# A nanobody against a four-helix bundle protein

The starting design was a nanobody (VHH) of 120 residues, with all three CDR loops set against a four-helix bundle protein. All structures and outcomes described here were computed from models of the interface, not measured. Numbering is sequential along each chain and follows no antibody scheme.

Target sequence: MKILDMKFKFEDLIIWQKAMDIGEDMNTLSRSFPKRELYNLSSQLRRASDSIALNISEGSILQSGAEYRKFLGYAIRSNAEVVTCLHKSKRRNYISEDDFLKYYKNCFDLMNMTIAFRNRIKI

Starting nanobody: QVQLQESGGGLVQAGGSLRLSCAASGSTSGIFEMGWYRQAPGKQRELVAHSLFGGFPEYADSVKGRFTISRDNAKNTVYLQMNSLKPEDTAVYYCNALQFRSASEIYDYWGQGTQVTVSS

Predicted starting complex, target first:
């Protein structure tokens, strides 16, 4: 009820919270990749995974349903990019099968939730 | 399970104001939308206002400029400020919440309703 209760509305949004978690997980995961990937796959994975939450928050602030839906679309595209980077990481033997399945599931679930949430926004 | 508790209904003269409250309790994690519907006798239940979390509120055309939905971030509570009330606003007002229960499941929850009666 005081300053401790102050927060942006998107901070209560479960899809934003899950996107933040994925961003931190991918930041940690990419640290283990070989040095040759630093400006390639590691960078691509971090950028794409951080973009999910950034697009959700940016869209949530806009006072337009059409713009909100557009930015949620950008978040969905970034989610797909993360999934592609996870597949590349597995093919290059940088991550275990167990890590791949865990993070793949997290991305899959977030994509479904983001699509469902987007469908609630009237144009 | 989510329980919704409405309050603030009653009898009011035309031109008056009321403020409805709806508090969500129980397993509230994953609620992403709360709002108000109303049903007058012999009519279908209709949207009055809803607040998508992190989004822009939506209002029925008949209440725009008179009603304001707001949310208390700390309490899982949504409010409906109803100003310039008219007899045609007379209805049972229902609180509604939507919750992600899983990635593939969204549940609707409804309150018991609160009567608003606007006399001329």
């Amino acid at each position: 009820m005081k300053i401790l209760d102050m927060k942006f509305k998107f901070e209560d949004l479960i899809i934003w919270q899950k996107a933040m978690d994925i961003g931190e997980d991918m930041n940690t995961l990419s640290r283990s990749f070989p040095k040759r990937e630093l400006y390639n796959l590691s960078s691509q994975l971090r950028r794409a995974s951080d973009s999910i939450a950034l697009n959700i928050s940016e869209g949530s602030i806009l006072q337009s349903g059409a713009e909100y839906r557009k930015f949620l679309g950008y978040a969905i595209r970034s989610n797909a990019e993360v999934v592609t980077c996870l597949h590349k990481s597995k093919r290059r033997n940088y991550i275990s099968e167990d890590d791949f399945l865990k993070y793949y599931k997290n991305c899959f679930d977030l994509m479904n939730m983001t699509i469902a949430f987007r469908n609630r926004i009237k144009i | 399970q989510v329980q919704l508790q409405e309050s603030g209904g009653g009898l009011v003269q035309a031109g008056g104001s009321l403020r409805l409250s709806c508090a969500a309790s129980g397993s509230t994690s994953g609620i992403f939308e709360m709002g108000w519907y109303r049903q007058a006798p012999g009519k279908q239940r209709e949207l009055v206002a809803h607040s998508l979390f992190g989004g822009f509120p939506e209002y029925a055309d008949s209440v725009k400029g008179r009603f304001t939905i707001s949310r208390d971030n700390a309490k899982n509570t949504v409010y409906l400020q109803m100003n310039s009330l008219k007899p045609e606003d007379t209805a049972v007002y229902y609180c509604n919440a939507l919750q992600f229960r899983s990635a593939s499941e969204i549940y609707d929850y409804w309150g018991q309703g609160t009567q608003v009666t606007v006399s001329s």

In CDR1, Phe32 lay against target Phe117 and Arg120, and Glu33 formed a salt bridge with that arginine. In CDR2, Leu52 met target Phe117 and Ile121, the Gly54 backbone hydrogen-bonded to target Tyr68, and Phe56 and Glu58 touched target Gln63 and Lys122, respectively. CDR3 placed Leu98 on target Arg120, Phe100 on target Ile14, Met113 and Ala116, and Ala103 on target Asp109. This design was the first baseline, the best design so far to which each variant was compared.

## CDR2 and the tip of CDR3

The combination of Phe56Arg, Leu98Ile and Ala103Thr was predicted to weaken the interaction greatly. The original side chains had rested on target Gln63, Arg120 and Asp109, but the variant could not be placed reliably, so its contacts and the role of each mutation remained unknown.

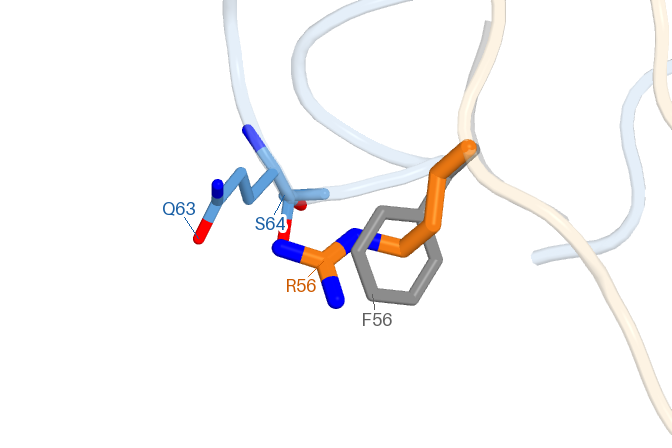
Phe56Arg near target Gln63 and Ser64, overlaid on the earlier pose, with the old side chain gray, the new one orange and target residues blue. In every panel, a dashed line is a polar contact in that particular model; the text goes by what most predictions agree on, which may be fewer bonds.

Between the baseline and the Gly55Trp variant, the better predicted binder was the variant. Glycine had only grazed target Ser60 and Tyr68, whereas tryptophan spread across target Lys9, Leu13, Ser60, Gln63, Tyr68 and Phe117. Its broad ring probably helped by covering this partly nonpolar surface, and nearby binder Phe53 also gained contact with target Asp12 and Leu13. Trp55 entered the baseline.

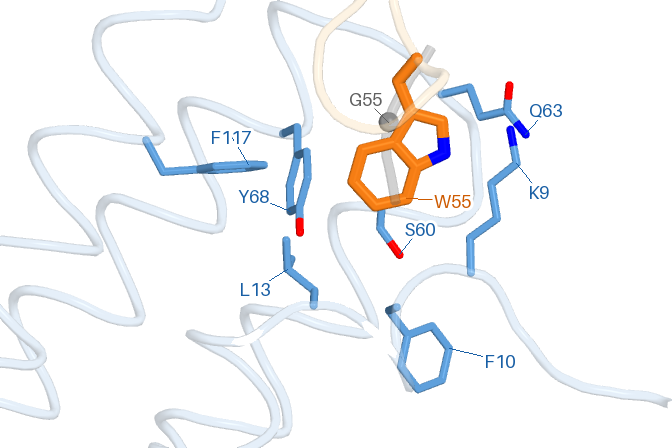
Gly55Trp among target Lys9, Leu13, Ser60, Gln63, Tyr68 and Phe117.

The variant carrying Phe53Gln, Trp55Gln and Ala103Lys performed far worse in the predictions. No dependable pose emerged. Replacing the aromatic rings around target Leu13 with polar amides may have cost nonpolar packing, but the lysine introduced where alanine had met target Asp109 could also have contributed.

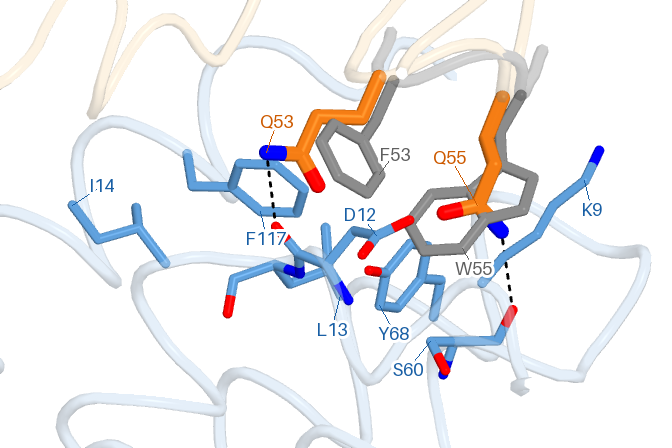
Trp55Gln and Phe53Gln near target Lys9, Asp12, Leu13, Tyr68 and Phe117.

Together, Ser29Gly, Phe100Met and Ala103Thr sharply weakened the predicted interaction and left the binding position uncertain. Ser29, in CDR1, had hardly reached target Ile14, while Phe100 had lain on target Met113, Ala116 and Phe117. Losing that ring was a plausible cause, though threonine at 103 was common to this variant and an earlier poor one.

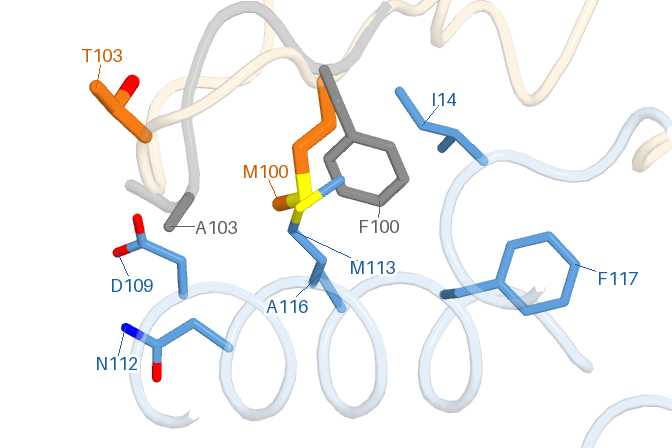
Phe100Met and Ala103Thr, overlaid on the earlier pose, near target Asp109, Met113, Ala116 and Phe117.

Of the baseline and the Phe56Tyr variant, the baseline was expected to bind better. Phe56 had by then been lying across target Gln63, Ser64, Gly65, Tyr68 and Ile121. Tyrosine kept only Gly65, and binder Trp55 lost target Gln63. In this version of the loop, the added hydroxyl apparently could not be accommodated without displacing the ring.

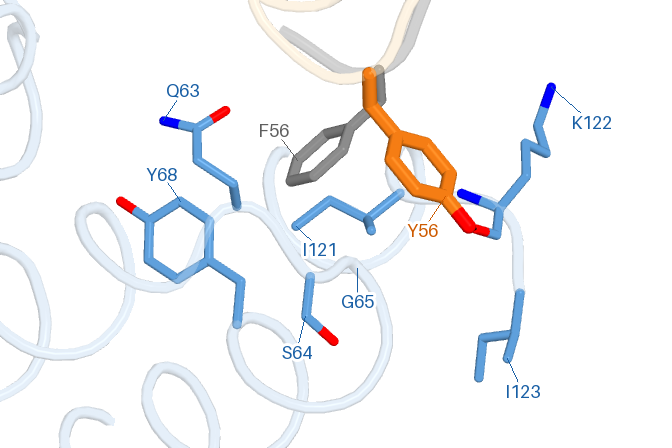
Phe56Tyr beside target Gln63, Ser64, Gly65, Tyr68 and Ile121.

## Around the target's Phe117 and Arg120

With Glu33Asp and Ala103Gly, the nanobody performed better in the predictions, and both mutations were carried forward. The shorter aspartate preserved the salt bridge to target Arg120. Glycine only brushed target Asp109, on which binder Ser104 now settled, while binder Phe53 and Leu98 gained target Phe117 and Arg120, respectively. Smaller side chains may have let the loops seat differently, but neither mutation was tested alone.

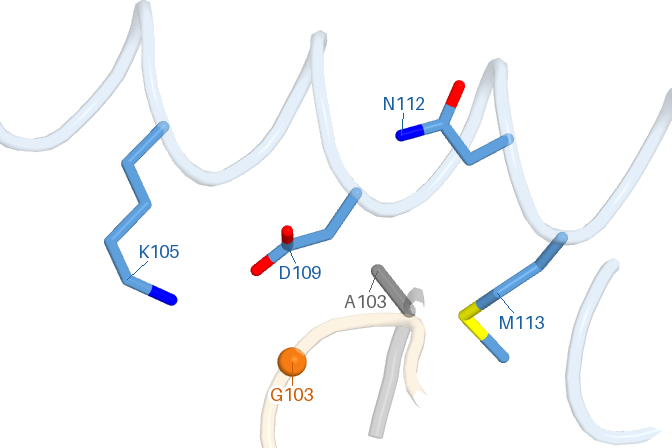
Ala103Gly near target Lys105, Asp109, Asn112 and Met113.

The pairing of Phe32Tyr and Ile106Phe weakened the modelled interaction severely. Residue 32 traded target Phe117 for Arg120. In CDR3, isoleucine had just reached target Ala116, and the new phenylalanine pressed on both Ala116 and Asn112. Binder Phe100 and Ser104 lost target Ala116 and Asp109, respectively, suggesting that the extra bulk crowded useful neighbors.

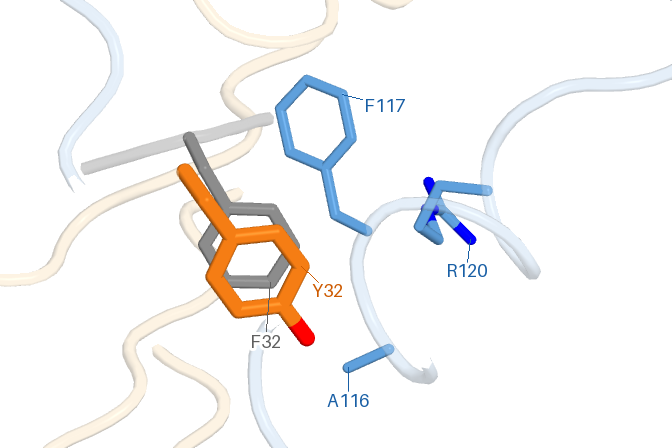
Phe32Tyr beside target Ala116, Phe117 and Arg120.

Between the Pro57Thr variant and the baseline, the better predicted binder was the baseline. Neither residue touched the target consistently, so the effect probably came through CDR2 shape once proline's backbone constraint was removed. Binder His50 gained a hydrogen bond to the target Arg120 backbone, but binder Phe53 and Trp55 both lost target Phe117.

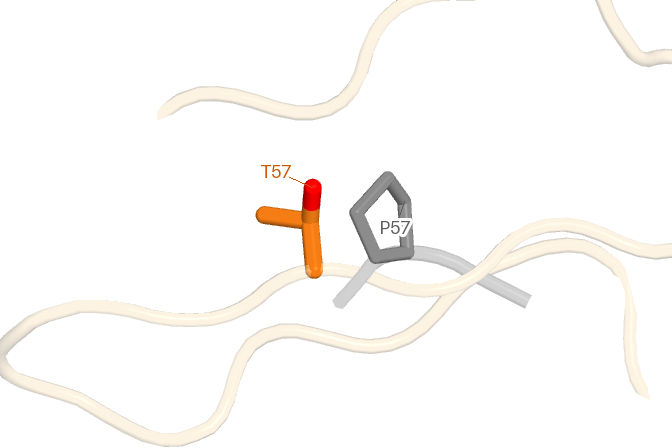
Pro57Thr, with no target residue close enough to be drawn.

The variant combining Phe32Ile, Phe56Leu and Phe100Val was computed to perform far worse, and its pose shifted. Ile32 still met target Phe117, but Leu56 kept only target Gln63 and Val100 only target Met113. These smaller aliphatic groups seemed unable to cover the surface that the rings had spanned, although their separate effects could not be distinguished.

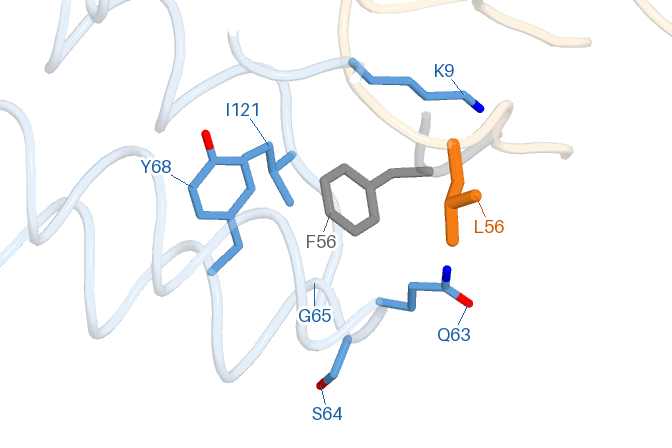
Phe56Leu near target Gln63, Ser64, Gly65, Tyr68 and Ile121.

## The CDR2 face and neighboring CDR1

Phe53Ala, Phe56Tyr and Pro57Thr together strengthened the predicted interaction, and all three joined the baseline. Ala53 retained target Phe117 while giving up Asp12 and Leu13. Tyr56 stayed on target Tyr68 and Ile121 and hydrogen-bonded to the Gly65 backbone. Thr57 made no lasting contact, but binder Tyr37 and His50 gained hydrogen bonds to target Arg120.

Phe56Tyr and Pro57Thr had each been unfavorable alone. A smaller residue at 53 and a freer backbone may have allowed the tyrosine to find its partner, though Ala53 could itself have supplied the gain.

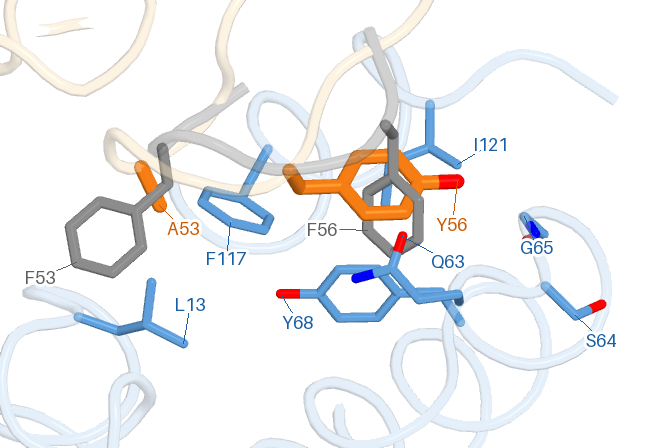
Phe56Tyr and Phe53Ala near target Leu13, Gly65, Tyr68, Phe117 and Ile121.

Of the Leu52Met variant and the baseline, the baseline was modelled as the better binder. Both side chains met target Phe117, Arg120 and Ile121, while neighboring contacts were both gained and lost. The contacts offered no clear explanation, though flexible methionine may cost more to hold in place than branched leucine.

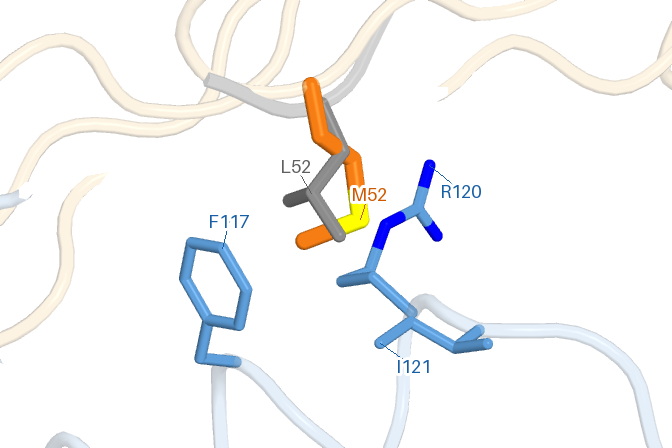
Leu52Met against target Phe117, Arg120 and Ile121.

Against the target, the Phe32Leu variant was predicted to perform worse than the baseline. Leucine met target Met113 instead of Phe117, and binder Ser104 lost its packing on target Asp109 and its hydrogen bond to Asn112. Phenylalanine's flat ring probably suited the Phe117 surface better, consistent with the poor showing of the variant containing Ile32.

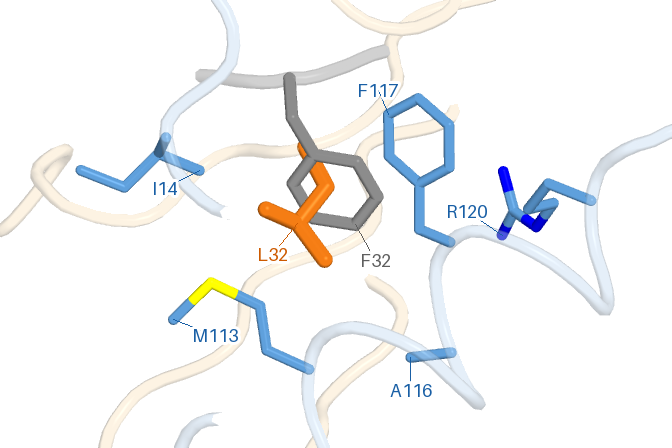
Phe32Leu near target Met113, Ala116, Phe117 and Arg120.

Tyr56Glu caused a large loss of predicted binding. The packing on target Tyr68 and Ile121 and the hydrogen bond to Gly65 disappeared, leaving glutamate in faint contact with target Lys9. Binder His50 also lost target Arg120. A charged carboxylate is costly to bury and was probably a poor substitute for a ring on this surface.

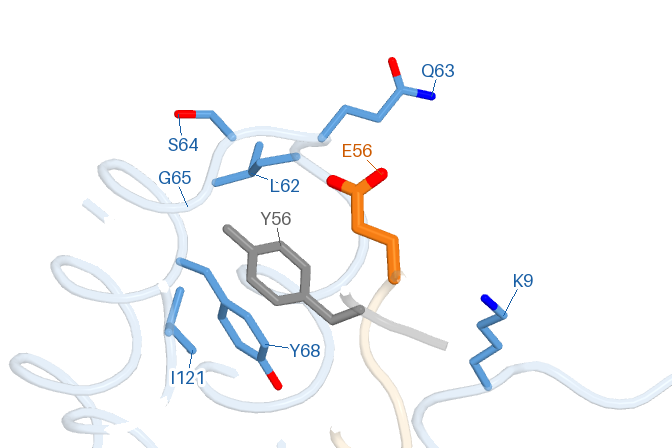
Tyr56Glu near target Lys9, Gly65, Tyr68 and Ile121.

## CDR3 on the helices, with CDR2 alongside

Between the baseline and a variant with Phe100Met and Ser104Asn, the better predicted binder was the baseline, by a wide margin. Met100 kept target Met113 but lost Ile14. Asn104 still touched target Asn112, without serine's hydrogen bond or its packing on target Asp109. Either loss could have mattered, since neither side chain reproduced the earlier fit.

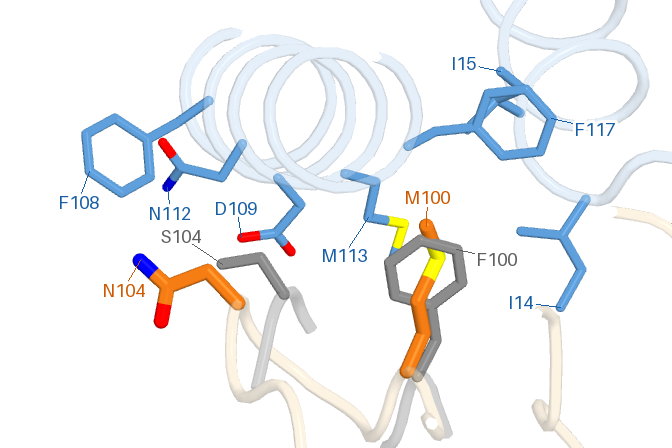
Phe100Met and Ser104Asn near target Ile14, Asp109, Asn112 and Met113.

The variant with Trp55Gly and Leu98Ala performed better in the predictions and became the baseline. Glycine gave up tryptophan's packing on target Lys9, Ser60 and Tyr68, while Ala98 still reached target Arg120. Binder Phe32 regained that arginine, Tyr56 gained target Gln63, and framework Leu47 met target Lys122. Tryptophan had helped earlier but had since lost target Leu13 and Phe117, so it may have become dispensable in the altered loop. The gain could not be assigned to either mutation.

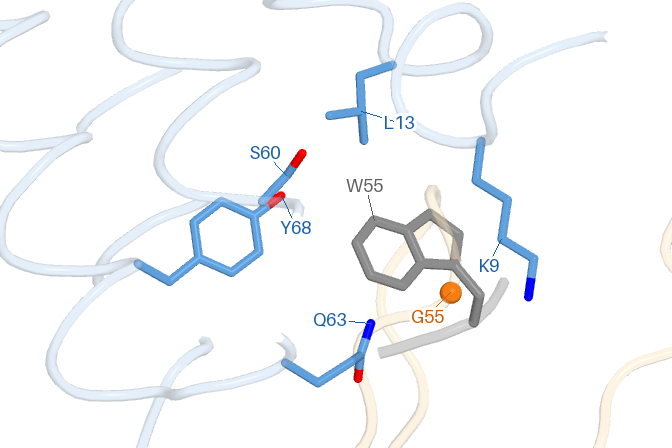
Trp55Gly near target Lys9, Leu13, Ser60, Gln63 and Tyr68.

Ala53Val, Phe100Leu and Gly103Leu together weakened the predicted interaction. Val53 picked up target Asp12, but Leu100 lost target Ile14 and Ile15 while keeping Met113 and Phe117. Leu103 found no stable partner, and binder Ser104 lost its hydrogen bond to target Asn112. The added bulk at 103 seemed to buy nothing, while leucine at 100 covered less than the ring had.

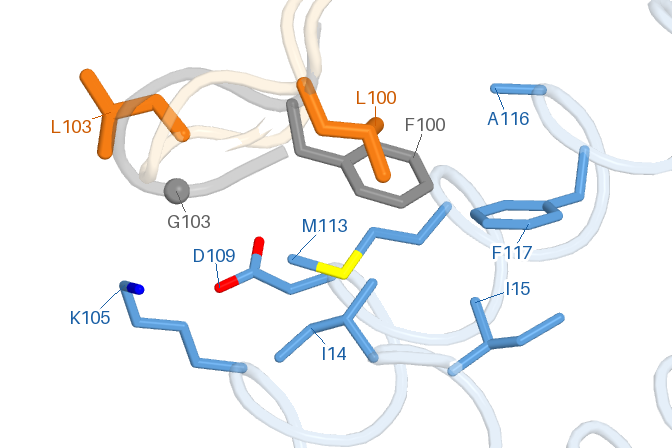
Phe100Leu and Gly103Leu near target Ile14, Ile15, Asp109, Met113 and Phe117.

## The interface as a whole

The best design carried Glu33Asp, Phe53Ala, Phe56Tyr, Pro57Thr, Leu98Ala and Ala103Gly, with residue 55 back to glycine. It was predicted to bind far better than the start, with a confidently modelled interface.

Final nanobody: QVQLQESGGGLVQAGGSLRLSCAASGSTSGIFDMGWYRQAPGKQRELVAHSLAGGYTEYADSVKGRFTISRDNAKNTVYLQMNSLKPEDTAVYYCNAAQFRSGSEIYDYWGQGTQVTVSS

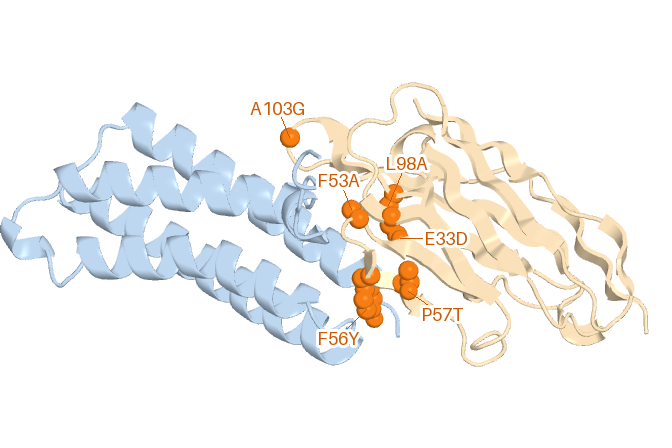
The final complex, with the target pale blue, the binder pale orange and the side chains that differ from the start as orange spheres.

The predictions favored a binder that surrounded target Arg120, with salt bridges from Asp33 and Asp108, hydrogen bonds from His50 and Asn96, and packing from Phe32, Leu52 and Ala98. They favored phenylalanine at 32 over target Phe117, leucine at 52 between target Phe117 and Ile121, and phenylalanine at 100 across target Ile14, Ile15, Met113 and Phe117.

Position 56 called for a ring against target Tyr68 and Ile121, with tyrosine favored in the company of Ala53 and Thr57. At the edges, the small hydroxyl of Ser104 paired with target Asn112, and Glu58 hydrogen-bonded to the backbone of target Lys122 and Ile123.

The predictions argued against charge at 56 and loss of the rings at 32, 56 or 100. They also disfavored bulk at 103 or 106, although the evidence for positions 100, 103 and 106 came only from combined mutations. Small residues at 53, 55, 98 and 103 suited the final arrangement, so a large side chain was worth keeping only where it fitted with its neighbors.